The target is the serine/threonine-protein kinase RsbW.

Target sequence: MSQIAGEPGSKDFVEVRLPAAGAYLSVLRTATAGLAARLDFTLDEIEDLRIAVDEACAILLQQAVPGSVLSCVFRLVGDSLWVTVSAPTTDGRAPERDTFAWTVLSALAGEVDSTVAEDKAVSISLHKKRGAGPGLS

Starting nanobody sequence: ELQLVESGGGLVQAGGSLTVSCAASGFGIDDYLMHWSRQAPGKERELVATILRSEKTLYADTVKGRFTISRDNAKNTLYLQMNSLKPEDTAMYYCARRDRDQYGIDYWGQGTQVTVSG

All structures here are predicted, and every effect on binding is read from their computed interface scores, not from experiment.

The first mutant changes the nanobody's aspartate 101 to serine, in CDR3, and is inferior to the starting design by the score. Asp101 forms a salt bridge with the target's Arg50, and with serine in its place the complex cannot be modelled with confidence. A neutral hydroxyl is probably a poor stand-in for a carboxylate facing arginine. The starting design remains the parent, the one each new mutant is built from and compared with.

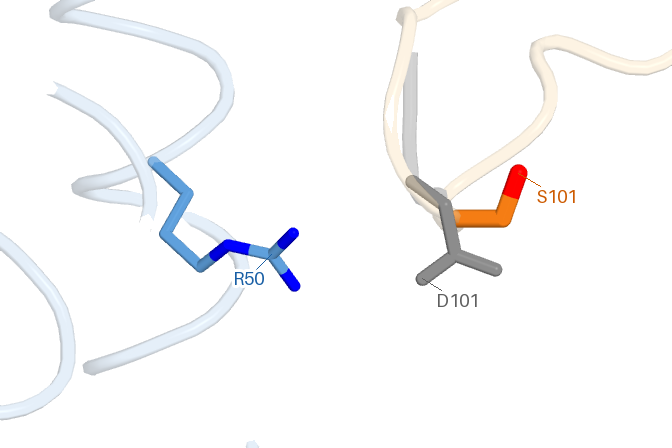
Aspartate 101 to serine, laid onto the parent's pose near target Arg50, with the old side chain gray, the new one orange and the target blue. Here and below, any dashes link polar atoms that lie close in one sampled model; the discussion ignores those that don't recur across predictions.

Changing leucine 58 to tryptophan, in CDR2, gives a far inferior score. Leu58 lies against a largely nonpolar helical patch of the target, made of Phe100, Thr103, Val104 and Ala107. The tryptophan mutant has no reliable predicted placement. Both residues are hydrophobic, so the likely trouble is fitting a broad, rigid ring into the space leucine occupies.

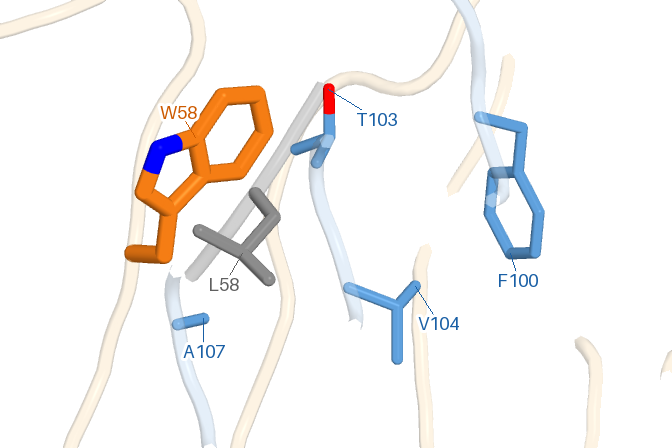
Leucine 58 to tryptophan, with target Phe100, Thr103, Val104 and Ala107.

In CDR3, glutamine 102 to proline is inferior by the score. Gln102 only grazes the target's Arg29 and Asp54, yet the prediction becomes uncertain once it is replaced. Such light contacts explain little. Proline restricts the backbone and removes an amide hydrogen, so it may disturb the shape of the loop.

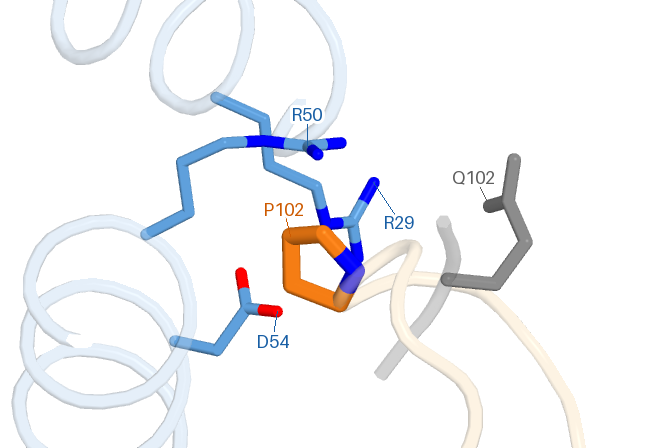
Glutamine 102 to proline on the parent's pose, with target Arg29, Arg50 and Asp54.

The score rates leucine 52 to asparagine, in CDR2, far inferior to the parent. Leu52 rests against the target's Leu108, while the mutant finds no convincing position on the target. Asparagine is close to leucine in size but polar, which suggests that this spot depends on hydrophobic contact. An amide held against a leucine gives up water without gaining a hydrogen-bond partner.

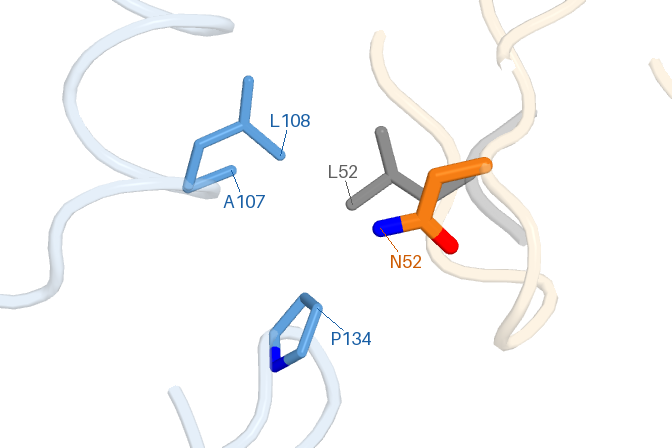
Leucine 52 to asparagine on the parent's pose, with target Ala107, Leu108 and Pro134.

With arginine 100 to alanine, in CDR3, the design is far superior by the score. Arg100 lies along the target's Glu47, forms a salt bridge with it and makes a backbone hydrogen bond to target Arg50. Alanine merely brushes those two residues and Arg29. Elsewhere, the nanobody's Ala60 gains contact with target Phe100, and its Leu58 leaves target Ala107.

The contacts alone do not account for so large a gain. One possibility is that a long, positive side chain sits uneasily near the target's Arg29 and Arg50, costing more than its salt bridge returns. This mutant becomes the parent, and Ala100 is carried forward.

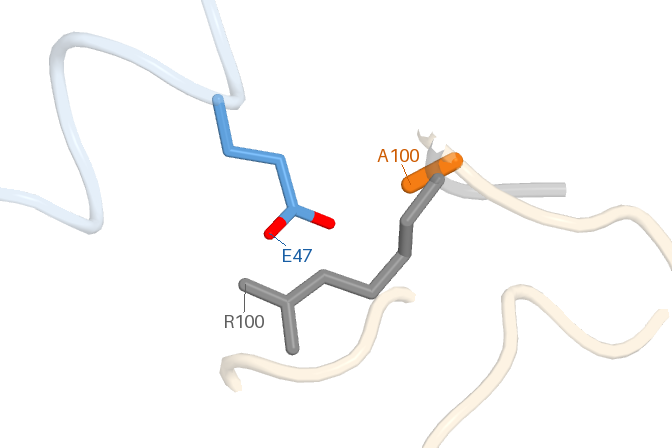
Arginine 100 to alanine, beside target Glu47.

Next comes aspartate 101 to glycine, which scores as far inferior to the new parent. Here Asp101 makes a salt bridge with target Arg50 and a backbone hydrogen bond to target Arg29, whereas glycine keeps only a faint contact with Arg29. The whole nanobody shifts. Its Leu58 gains the target's Phe100 and Ala107, but its Leu52 loses Ile51 and Leu108, and its Lys56 loses a salt bridge to Asp48. The aspartate seems to help position CDR2 as well as its own loop.

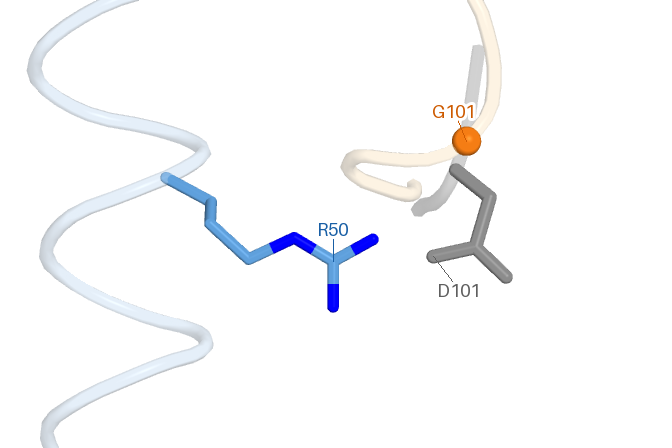
Aspartate 101 to glycine, beside target Arg50.

Tyrosine 103 to tryptophan, also in CDR3, is inferior by a wide margin in the score. Tyr103 sits against the target's Leu25 and Ala58, and tryptophan keeps both while adding Gly22. However, the nanobody's Thr50 comes off target Phe100, and its Asp101 loses the backbone hydrogen bond to target Arg29. The larger ring appears to win its extra contact at the expense of the fit elsewhere.

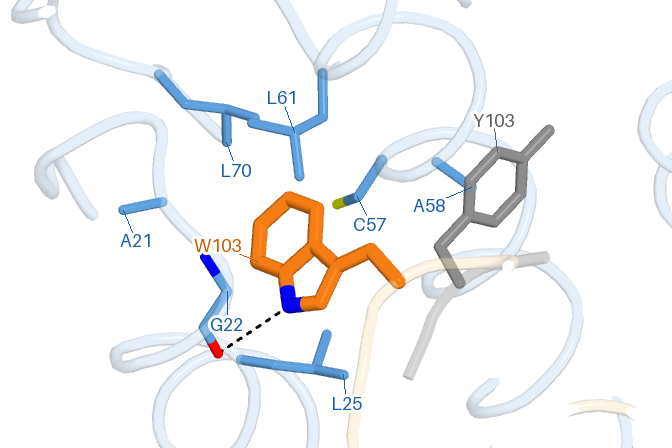
Tyrosine 103 to tryptophan, with the parent laid onto the mutant's pose among target residues including Gly22, Leu25 and Ala58.

The substitution of alanine 100 to aspartate produces a far inferior score. Where alanine lightly touches the target's Arg29, Glu47 and Arg50, aspartate makes a backbone hydrogen bond to Arg29. Two salt bridges disappear, from nanobody Arg98 to target Asp54 and from nanobody Asp101 to target Arg50. The target mixes both charges here, so an added acid may be repelled by Glu47 and upset the neighbouring pairs.

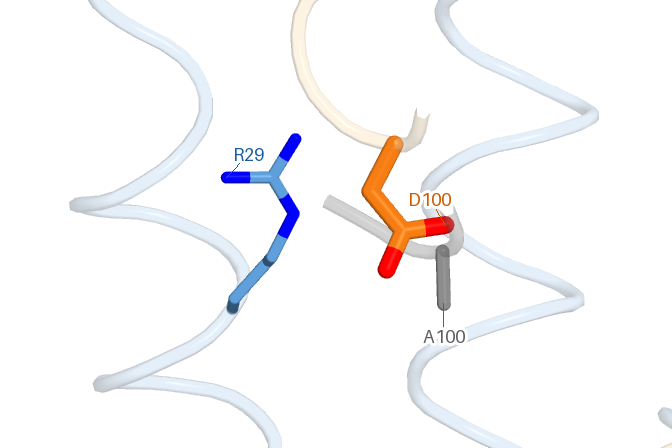
Alanine 100 to aspartate near target Arg29, with the parent laid onto the mutant's pose.

Aspartate 101 to serine returns, now alongside Ala100, and is far inferior by the score. The salt bridge to target Arg50 and the backbone hydrogen bond to target Arg29 both fade to glancing contacts. CDR2 rearranges too: its Arg53 bonds to the target's Asp48 and the backbone of Asp44, and its Leu58 reaches Phe100, while its Leu52 loses Ile51 and its Lys56 loses Asp48. Serine and glycine both lack the carboxylate, which is the simplest explanation for the results at this position.

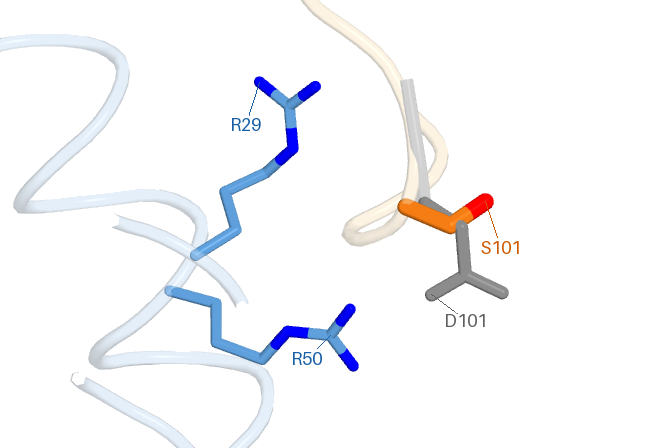
Aspartate 101 to serine, with target Arg29 and Arg50.

By the score, tyrosine 103 to aspartate is far inferior to the parent. The aspartate forms a salt bridge with target Arg29 but gives up the ring's packing against target Leu25 and Ala58. A new charge pair apparently cannot replace that surface. Together with the tryptophan mutant, this points to a preference for a ring of about tyrosine's size.

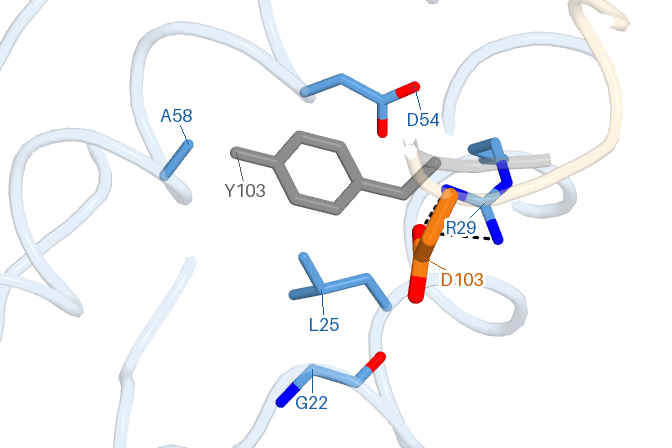
Tyrosine 103 to aspartate, with target Gly22, Leu25, Arg29, Asp54 and Ala58.

Back in CDR2, tyrosine 59 to leucine leaves the score essentially unchanged. Either side chain only skims the target's Phe100 and Thr103. The nanobody's Lys56 gains contact with target Leu108, while its Leu52 and Tyr103 lose target Ile51 and Leu25, respectively. Position 59 seems to be peripheral, even though its neighbour Leu58 is sensitive. The parent keeps its tyrosine.

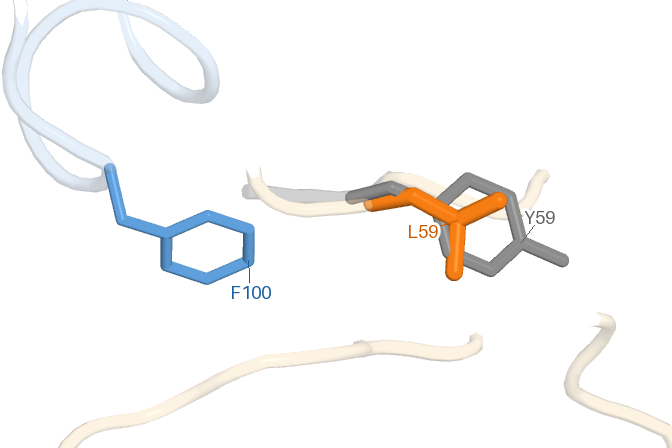
Tyrosine 59 to leucine, beside target Phe100.

The mutant carrying glutamine 102 to aspartate is far inferior by the score. Glutamine's slight contacts with target Arg29 and Asp54 give way to no lasting contact at all. Three other links go: nanobody Ala60 with target Phe100, Arg98 with target Asp54, and the Asp101 backbone with target Arg29. In exchange, the nanobody's Lys56 meets target Pro134, its Leu58 meets Ala107, and its Ala100 backbone bonds to Arg29. An acid near the target's Asp54 may push the loop into a less favourable arrangement.

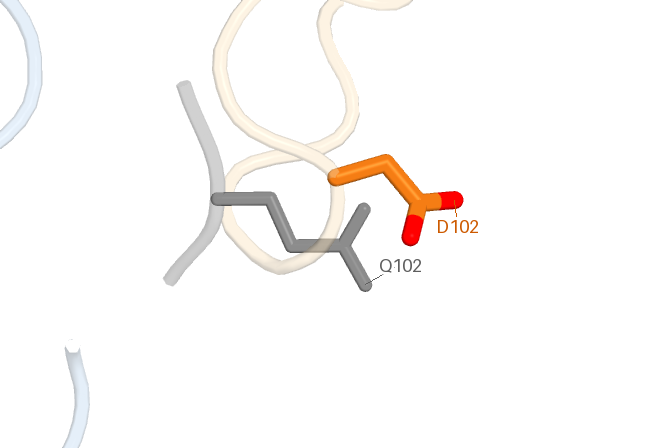
Glutamine 102 to aspartate, with no target residue close enough to draw.

At the same position, glutamine 102 to tyrosine earns a far inferior score. In place of the parent's marginal contacts with target Arg29 and Asp54, there is no trustworthy model of the complex to inspect. Proline, aspartate and tyrosine are very different replacements and all fall short, so glutamine may support the conformation of CDR3 in a way its contacts do not reveal.

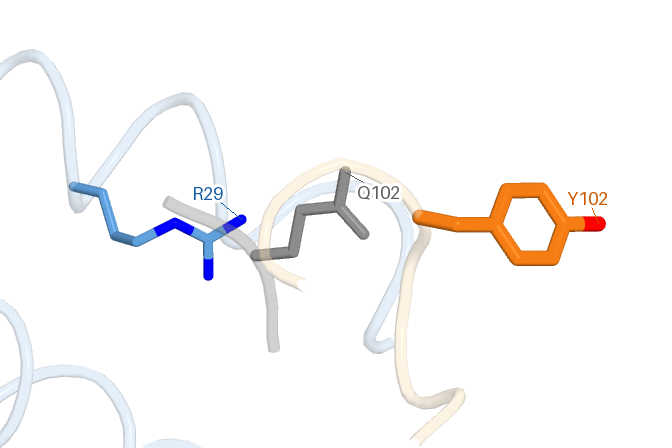
Glutamine 102 to tyrosine on the parent's pose, near target Arg29.

Changing serine 54 to tyrosine, in CDR2, makes the design inferior by the score. Ser54 touches the target's Asp44. Tyrosine keeps that contact, and also lies against target Asp48 and hydrogen-bonds to it. These added contacts do not explain the decline, although covering acidic groups with a large ring could cost them some favourable hydration.

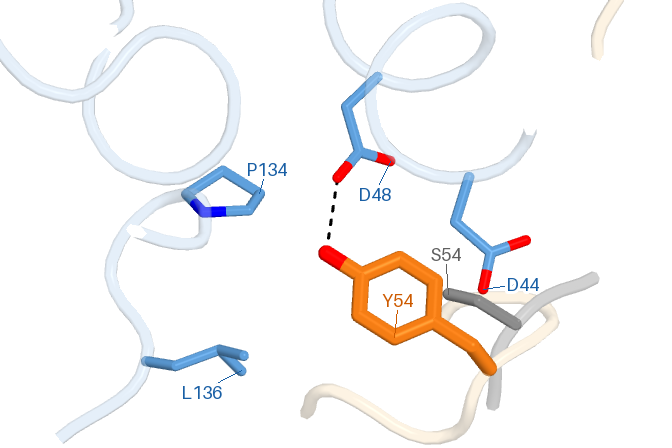
Serine 54 to tyrosine, with target Asp44, Asp48, Pro134 and Leu136.

Alanine 100 to leucine scores about level with the parent. Leucine settles against the target's Glu47 and Ile51, where alanine hardly reaches the surface, but the added packing brings no predicted benefit and alanine stays. Since a larger side chain is tolerated, the poorer results for arginine and aspartate here probably owe more to charge than to size.

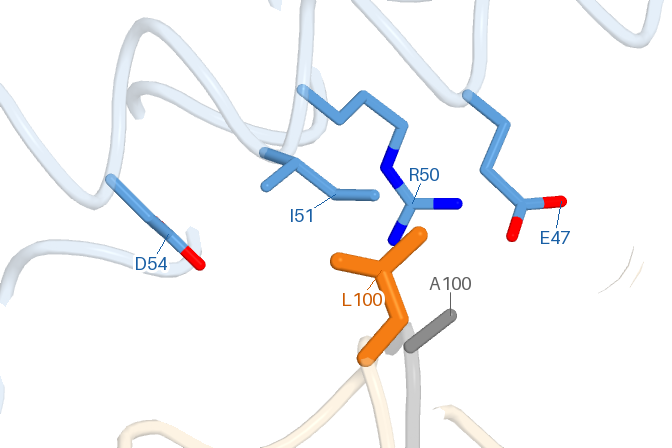
Alanine 100 to leucine, with target Glu47, Arg50, Ile51 and Asp54.

Leucine 52 to proline proves far inferior by the score. In this parent Leu52 spans the target's Ile51 and Leu108, and the proline mutant cannot be placed with any certainty. Proline has less reach and may also distort the CDR2 backbone. Like asparagine, it probably fails to supply the nonpolar bulk that this patch calls for.

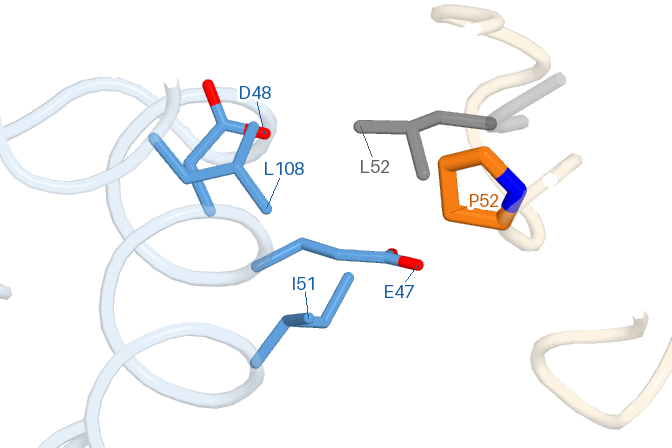
Leucine 52 to proline, with target Glu47, Asp48, Ile51 and Leu108.

Glycine 104 to arginine, in CDR3, is superior to the parent by the score. Neither residue keeps a consistent contact with the target, so the effect looks indirect. The neighbouring Tyr103 leaves target Leu25, packs against Ile51 and Glu55, and hydrogen-bonds to Glu55. Meanwhile the nanobody's Arg98 loses its salt bridges to target Asp54 and Glu55. Replacing a flexible glycine may reshape the loop and seat the tyrosine better, though this mutant cannot show whether arginine's charge matters. The substitution is kept.

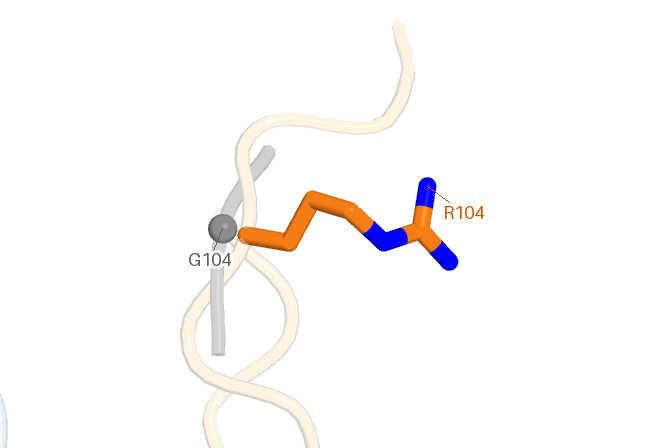
Glycine 104 to arginine, with no target residue near enough to be shown.

The best design overall combines arginine 100 to alanine with glycine 104 to arginine. It is far superior to the starting nanobody by the score, and its interface is predicted with moderate confidence.

Final nanobody sequence: ELQLVESGGGLVQAGGSLTVSCAASGFGIDDYLMHWSRQAPGKERELVATILRSEKTLYADTVKGRFTISRDNAKNTLYLQMNSLKPEDTAMYYCARRDADQYRIDYWGQGTQVTVSG

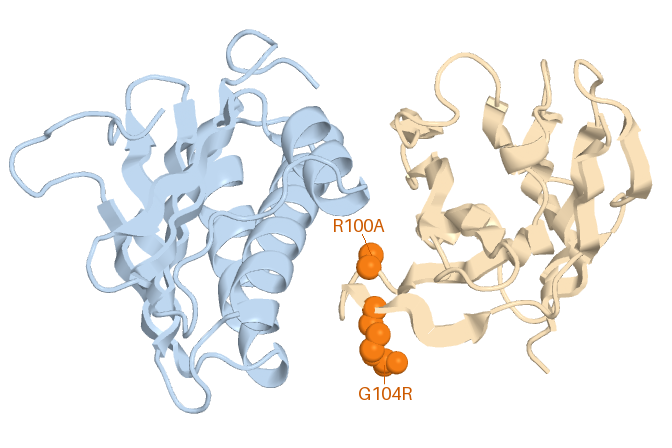
The final complex, with the target pale blue, the nanobody pale orange, and its substituted Ala100 and Arg104 side chains as orange spheres.

For RsbW, the predictions favour a binder that covers the nonpolar helical surface with moderately sized, mostly hydrophobic side chains. In the final model, the nanobody's Leu47, Thr50 and Ala60 meet target Phe100, its Leu33 and Leu52 meet target Ile51, and its Leu52 and Leu58 share target Leu108, with Leu58 also against Val104. Leucine is preferred to asparagine or proline at binder position 52, and to tryptophan at 58. Position 59 accepts either tyrosine or leucine.

Around that surface, the predictions favour well-placed polar groups. The nanobody's Arg53 and Lys56 pair with target Glu47 and Asp48, and its Asp101 and Gln102 make backbone hydrogen bonds to target Arg29. Those two CDR3 residues outscore every replacement tried, although Asp101's earlier salt bridge to Arg50 is not among the final contacts. CDR3 does best with an uncharged residue at 100, arginine in preference to glycine at 104, and tyrosine at 103, where it lies against target Ile51, Asp54 and Glu55.

The models disfavour a new acid at binder positions 100, 102 or 103, proline at 52 or 102, and added aromatic bulk at 54, 58, 102 or 103. Several of those substitutions create a contact and still weaken predicted binding, so each new contact has to be weighed against what happens across the rest of the interface.